# Mutational analysis of a minibinder against an MmcQ/YjbR family protein

The target is a bacterial MmcQ/YjbR family DNA-binding protein.

Target sequence: MEHPPPAELTDPDLIALRDFALGLPDAVETLPWGERAWGVRKKNFAFFHTGEHGVSLTCKLPESRYAVEHLPYVKPAGYNLGKSGWMTATIPPGEKVPVDELLDWLDESYRAVAPKTLVKALDARET

Starting binder sequence: PEEEVFSEEEIQEILDEAERILEELRDDPDVDDEMGLYPFMADRALRRFLRERGYDTPAARRLVRRIIRVLRGLLRRLRRLIRRRRRR

Computed backbone of the complex, before any changes:
Amino acid sequence: MEHPPPAELTDPDLIALRDFALGLPDAVETLPWGERAWGVRKKNFAFFHTGEHGVSLTCKLPESRYAVEHLPYVKPAGYNLGKSGWMTATIPPGEKVPVDELLDWLDESYRAVAPKTLVKALDARET
Amino acid sequence: PEEEVFSEEEIQEILDEAERILEELRDDPDVDDEMGLYPFMADRALRRFLRERGYDTPAARRLVRRIIRVLRGLLRRLRRLIRRRRRR
């Protein structure tokens, strides 16, 4: 059974998040049950949703997890994933998306999930 | 007091969809089950199913979490039994 695709992104802040994630080496978007997941080599590093109740992004943050959990829009991911460092940011409609923070999340999560050779390729881009 | 009550028929539809989602995730070669994301992905899928039917409330989200946690527990126990049989 086909699942309808998610709505197109129109908010520049959200487009910036998607473009950054998909610009990482070998990053792809998949649509499990029509919901955006961003992954590398068959491993997801981010789960993204927009809708009536705002925006959510879930990422693996092994280095930042304890620092970011104090932010008012952040909670550990359910199903005990928080113990593995997965954190969810939820931004209600009308509130400013913390783009710089969430770009840092995408970078950290990618580096936690991707093979070391791809992380090295990413590092080489930044020299 | 409670805001939302699902009929017996609605509960059965939700359970049927949850089972379908979990079976598809189990059989999907692109899902990385080793990272433990399986129940989280199923939760996202079932919440979308309910939103499409007008149920986007905290009660619906709590129901989804309860269903996925129960079914995940059952699937983990079944997988352990299958592995024991393969090793014999």

All structures and binding changes are computed predictions, not laboratory measurements.

## 1. Arg51His

Compared with the starting design, the first baseline, Arg51His is predicted to bind far worse. Arg51, in binder helix 2, forms a salt bridge with target Glu35, whereas the variant cannot be placed reliably on the target. Histidine, shorter and mostly uncharged, probably cannot sustain that pairing.

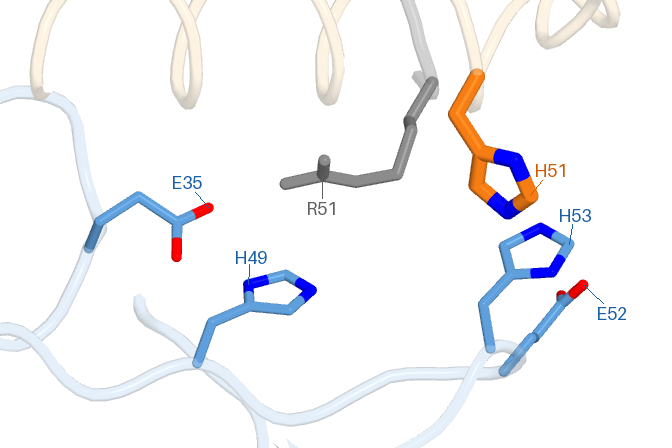
Arg51His (old side chain gray, new orange) with target Glu35, His49, Glu52 and His53 (blue). Dashes in these pictures mark polar contacts in a single prediction; only those that persist from model to model count as bonds in the text.

## 2. Leu25Phe, Met41Pro, Ile68Leu

Introducing Leu25Phe, Met41Pro and Ile68Leu sharply lowers predicted affinity. In the baseline, Leu25 touches target Trp33, Met41 meets Pro32 and Phe47, and Ile68 rests against Tyr79. No dependable binding mode emerges. Proline may distort helix 2, although its effect is not isolated.

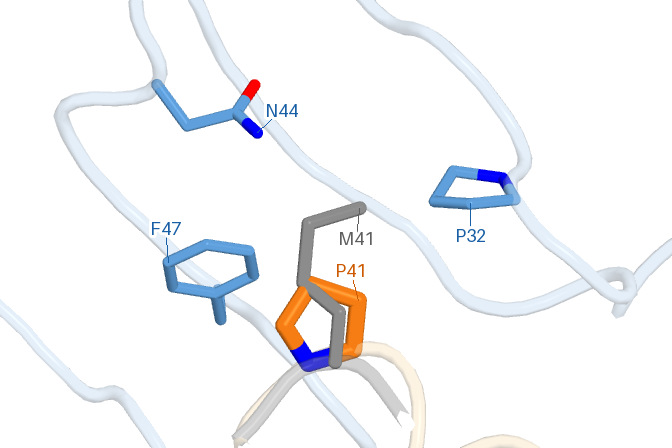
Met41Pro, overlaid on the baseline pose, with target Pro32, Asn44 and Phe47.

## 3. Leu37Trp, Phe40Leu, Arg44Tyr

Given Leu37Trp, Phe40Leu and Arg44Tyr, much weaker binding is expected. In baseline helix 2, Leu37 and Phe40 cover a hydrophobic target patch around Phe47 and Leu81, while Arg44 hydrogen-bonds to the backbone of Glu35 and Arg36. The variant's placement is uncertain, perhaps because both packing and hydrogen bonding are disturbed.

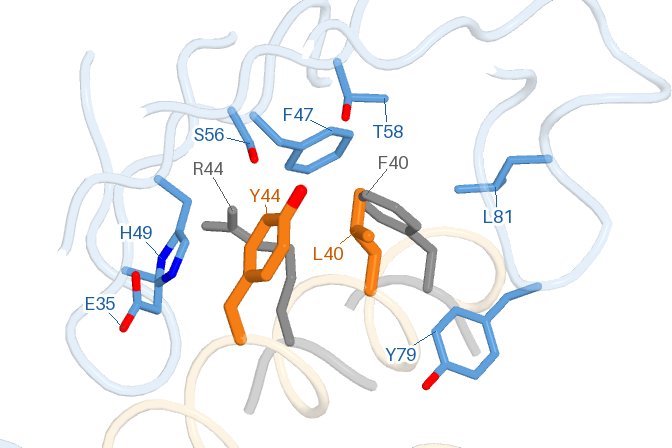
Arg44Tyr and Phe40Leu with target residues including Glu35, Phe47, Thr58 and Leu81.

## 4. Pro29Glu

The predicted effect of Pro29Glu on binding is favorable, and this variant becomes the baseline. Neither residue at this binder loop position holds a persistent target contact, so contacts do not explain the gain. Removing proline may let the loop settle differently.

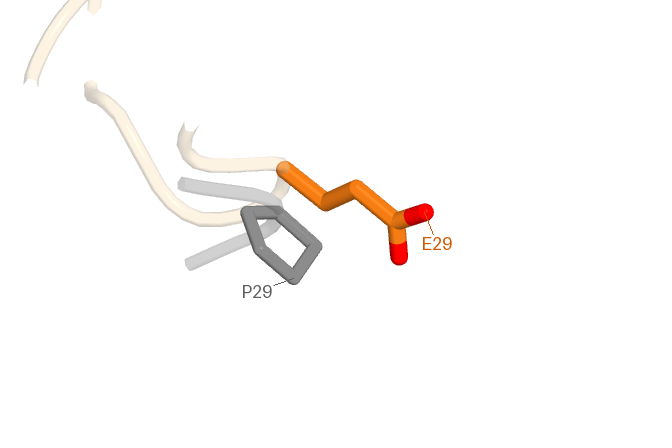
Pro29Glu, with no target residue near enough to draw.

## 5. Phe40Leu, Met41Val, Arg44Met

Against the new baseline, Phe40Leu with Met41Val and Arg44Met is predicted to bind far worse. All three original side chains touch target Phe47, and the variant has no reliable docked position. Smaller residues at 40 and 41 may leave that surface underpacked, and methionine lacks arginine's hydrogen-bond donors.

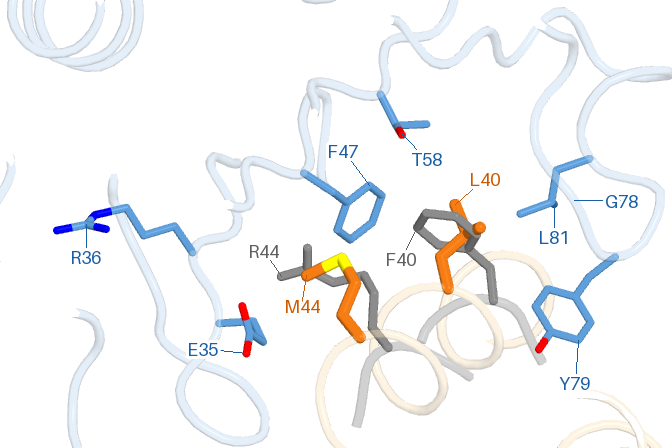
Phe40Leu and Arg44Met with target residues including Glu35, Arg36, Phe47 and Leu81.

## 6. Arg44Met

Introducing Arg44Met alone greatly reduces predicted affinity. Methionine still lies against target Glu35, but loses the Phe47 contact and the hydrogen bonds to the Glu35 and Arg36 backbone. Binder Met35 also leaves target Trp86. In this pose, arginine's polar tip appears to provide an anchor that a long nonpolar chain cannot.

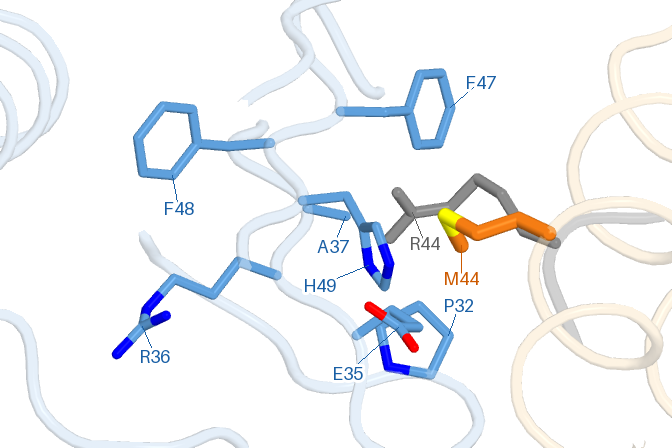
Arg44Met with target residues including Glu35, Arg36 and Phe47.

## 7. Pro39Ala, Met41Val, Arg44Met

With Pro39Ala, Met41Val and Arg44Met, diminished binding is expected. The binder adopts a different pose: Ala39 retains target Tyr79, Val41 adds Trp33 and Glu35 to its neighbors, and Met44 moves to His49. The new packing apparently does not offset the missing Arg44 hydrogen bonds.

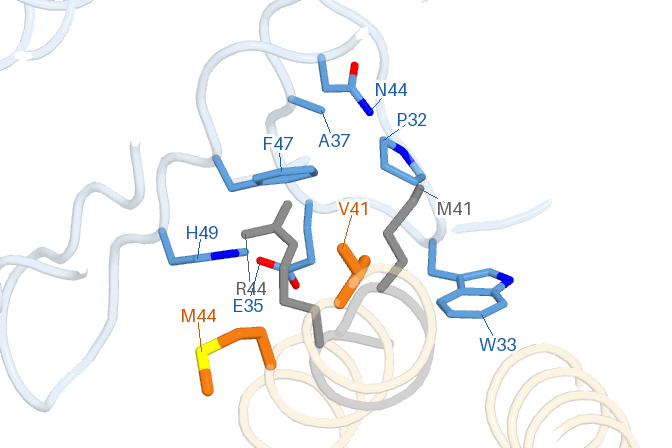
Arg44Met and Met41Val with target residues including Trp33, Glu35, Phe47 and His49.

## 8. Asp28Asn, Leu37Gln, Pro39Ala

Together, Asp28Asn, Leu37Gln and Pro39Ala have a favorable predicted effect and are carried forward. Gln37 gives up leucine's packing against target Leu81 and Trp86, but keeps Phe47, and its amide hydrogen-bonds to Asn44. Ala39 stays on Tyr79, and Asn28 now grazes Asn80.

The pose also shifts. In binder helix 1, Ile21, Glu24 and Leu25 leave target Trp33, while Leu22, Leu25 and Arg26 engage Tyr79. This rearrangement may underlie the gain, which cannot be assigned to one mutation.

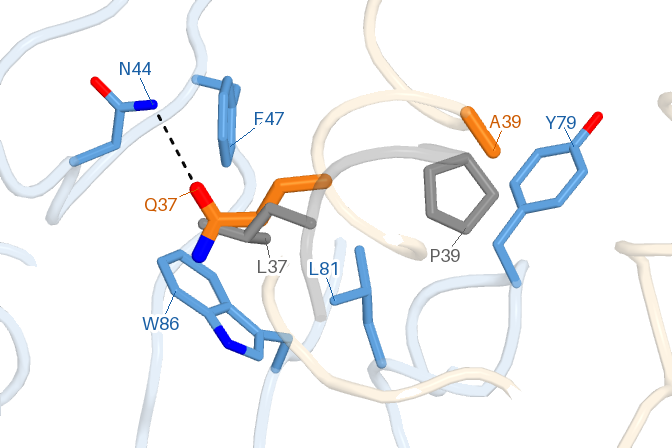
Leu37Gln and Pro39Ala with target Asn44, Phe47, Tyr79, Leu81 and Trp86.

## 9. Ala39Val, Arg44Glu, Ala45Ser

The Ala39Val, Arg44Glu and Ala45Ser variant is predicted to bind worse than the baseline. Val39 keeps target Tyr79, and Ser45 gains a hydrogen bond to the Trp33 backbone. Glu44 packs against His49, where Arg44 now makes only glancing contact. Binder Val31 loses its packing with Asn80. That loss, or a negative charge near target Glu35, may outweigh the additions.

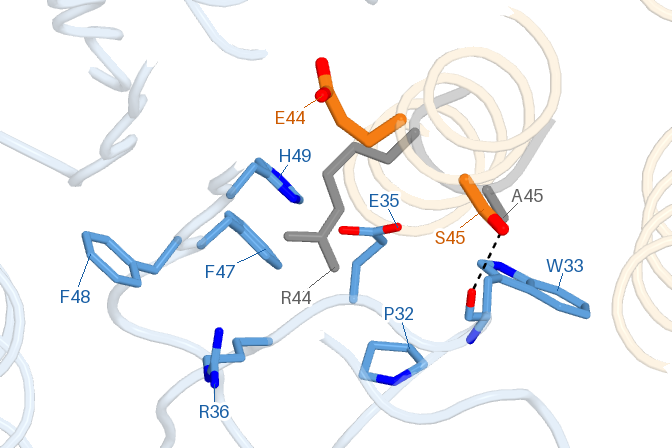
Arg44Glu and Ala45Ser with target residues including Trp33, Glu35 and His49.

## 10. Glu29Gln, Arg44Tyr, Arg66Gln

Introducing Glu29Gln, Arg44Tyr and Arg66Gln leaves predicted affinity about the same, and the baseline stands. Tyr44 replaces arginine's light contacts with packing against target Glu35, His49 and His53. Position 29 still brushes Asn80, and position 66 still touches Met1. Arg44 seems less critical in the shifted pose, where it lacks its earlier backbone hydrogen bonds.

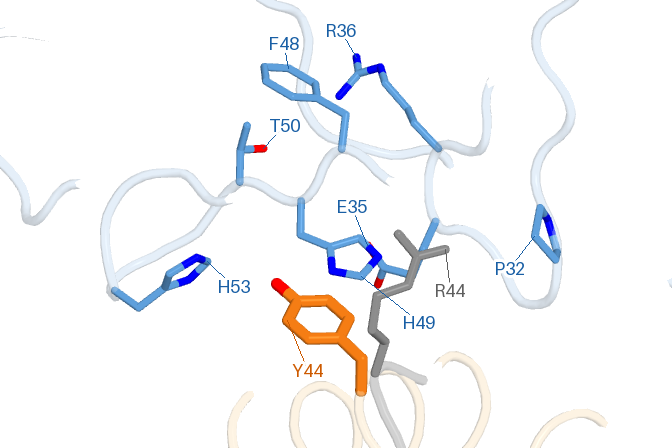
Arg44Tyr with target residues including Glu35, His49 and His53.

## 11. Asp33Glu, Asp43Glu, Tyr55Ile

Given Asp33Glu, Asp43Glu and Tyr55Ile, essentially unaltered binding is expected, so none is kept. The longer Glu33, in helix 2, preserves the hydrogen bond to target Trp86 while adding a Lys60 salt bridge and Ser84 packing. Glu43 maintains the hydrogen bond to Tyr79, but Ile55 loses tyrosine's contact with Pro4. Gains and losses may cancel.

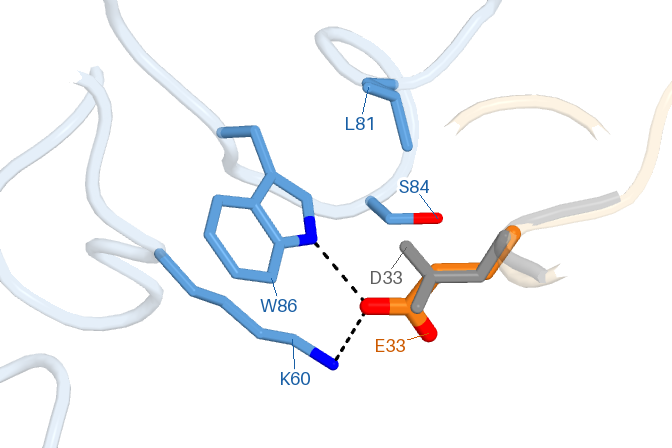
Asp33Glu with target Lys60, Leu81, Ser84 and Trp86.

## 12. Arg26His, Tyr38Phe, Ala59Thr

The predicted effect of Arg26His, Tyr38Phe and Ala59Thr is strongly unfavorable. His26 loses arginine's hydrogen bond and packing with target Tyr79. Phe38 sits closer to Trp33, and Thr59 drops a marginal Glu2 contact. As the pose shifts, binder Leu22 and Leu25 also leave Tyr79, and Val31 loses its backbone hydrogen bond to Asn80. Release of helix 1 plausibly explains the decline.

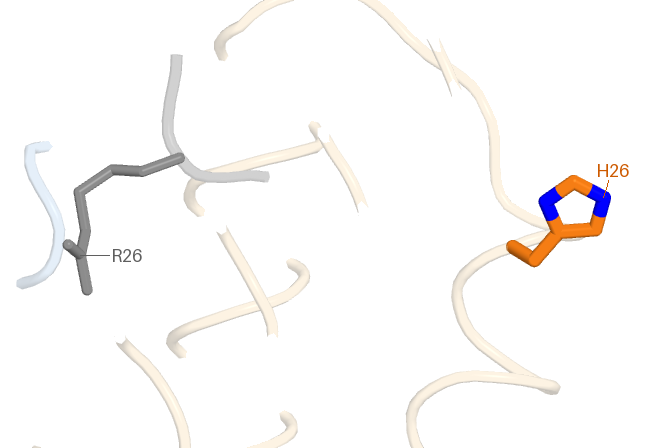
Arg26His, with the baseline binder overlaid on the new pose and no target residue near enough to draw.

## 13. Asp33Glu, Arg51Glu, Ile68Leu

The Asp33Glu, Arg51Glu and Ile68Leu variant is predicted to bind better and becomes the baseline. Glu33 again adds target Lys60 and Ser84 to its Trp86 contact, and binder Leu63 gains His3. Position 51, no longer paired with Glu35 in this pose, only skims the target, and position 68 has no lasting contact. The Lys60 salt bridge is a plausible contributor, but it also appears without net gain in variant 11, where the accompanying mutations differ.

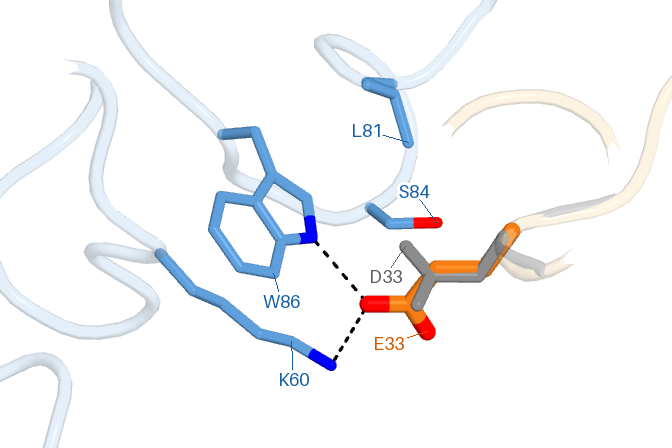
Asp33Glu with target Lys60, Leu81, Ser84 and Trp86.

## 14. Ala42Arg, Glu52Gly, Arg66Ser

Introducing Ala42Arg, Glu52Gly and Arg66Ser substantially lowers predicted affinity. Ser66, in helix 3, loses arginine's salt bridge with target Glu2 and only grazes Trp33. Arg42 stays against Trp33, and Gly52 gives up a faint contact with target Glu52. The lost charge pair may matter, as may bulk at 42 or flexibility at 52.

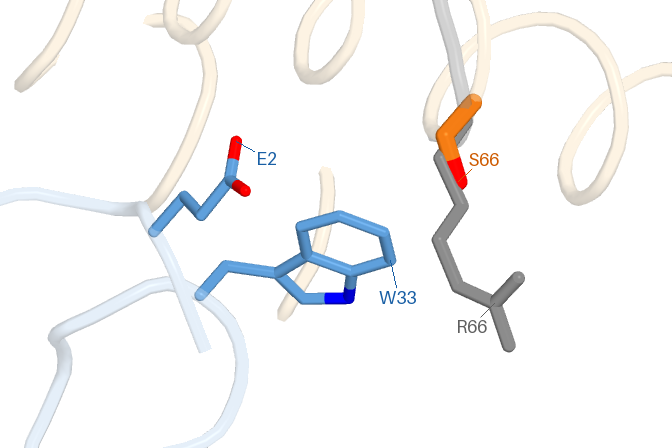
Arg66Ser with target Glu2 and Trp33.

## 15. Leu22Val, Glu29Gln, Ile67Met

With Leu22Val, Glu29Gln and Ile67Met, greatly diminished binding is expected. Val22 still meets target Tyr79, but position 29 loses its backbone hydrogen bond to Asn80, and Met67 makes slighter contact with Trp33 than isoleucine does. Binder Arg48 and Tyr55 also lose contacts with Pro5 and Pro4, respectively. Since Glu29Gln is tolerated in variant 10, the cost may reflect loosening at several sites.

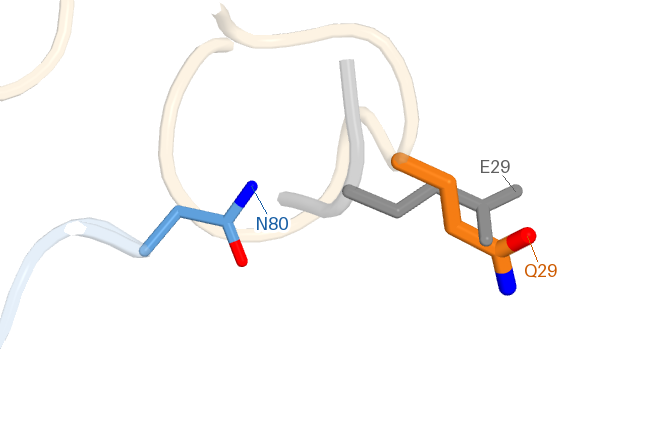
Glu29Gln with target Asn80.

## 16. Glu51Asp, Leu63Arg, Val70Thr

The predicted effect of Glu51Asp, Leu63Arg and Val70Thr is roughly neutral, and the baseline is retained. Arg63 keeps leucine's packing with target His3 and Trp33 and adds a hydrogen bond to His3. Thr70 stays on Trp33, and Asp51 remains peripheral. Binder Arg48 trades hydrogen bonds to the Pro4, Pro5 and Gly34 backbone for ones to His49 and Thr50, apparently an even exchange.

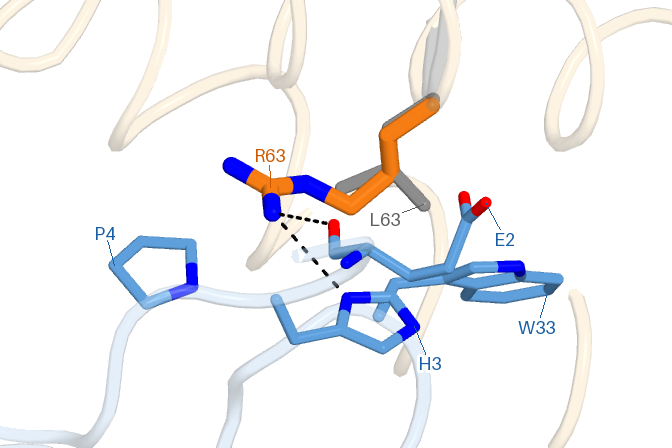
Leu63Arg with target Glu2, His3, Pro4 and Trp33.

## Final design and target preferences

The best design is variant 13, which carries Asp28Asn, Pro29Glu, Asp33Glu, Leu37Gln, Pro39Ala, Arg51Glu and Ile68Leu. It is predicted to bind far better than the starting design, with a confidently modelled interface.

Final binder sequence: PEEEVFSEEEIQEILDEAERILEELRDNEDVDEEMGQYAFMADRALRRFLEERGYDTPAARRLVRRILRVLRGLLRRLRRLIRRRRRR

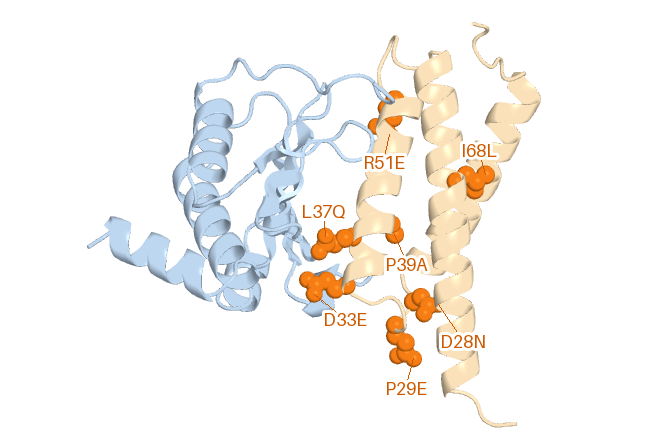
The final complex, with the target pale blue, the binder pale orange and side chains that differ from the start as orange spheres.

The predictions favor mostly nonpolar cover for three target aromatics. Tyr79 is met by binder Leu22, Leu25 and Ala39, with hydrogen bonds from Arg26 and Asp43. Phe47 is covered by Gln37, Phe40 and Met41, and Trp33 by Met41, Ala42, Leu63, Ile67 and Val70.

Around this core, the favored design supplies matched polar groups: an acid at binder position 33 long enough to reach target Lys60, an amide at 37 for Asn44, and arginines at 48 and 66 for Glu35 and Glu2. The backbone at binder positions 29 and 31 holds target Asn80.

The predictions disfavor proline within helix 2 at position 41, smaller residues at 40, and changes that release Tyr79, Asn80 or Glu2, although this evidence comes from combined mutations. The needs of positions 44 and 51 appear to depend on pose: replacing either arginine is costly while it grips the target's Glu35 region, but can be tolerated once that grip is gone.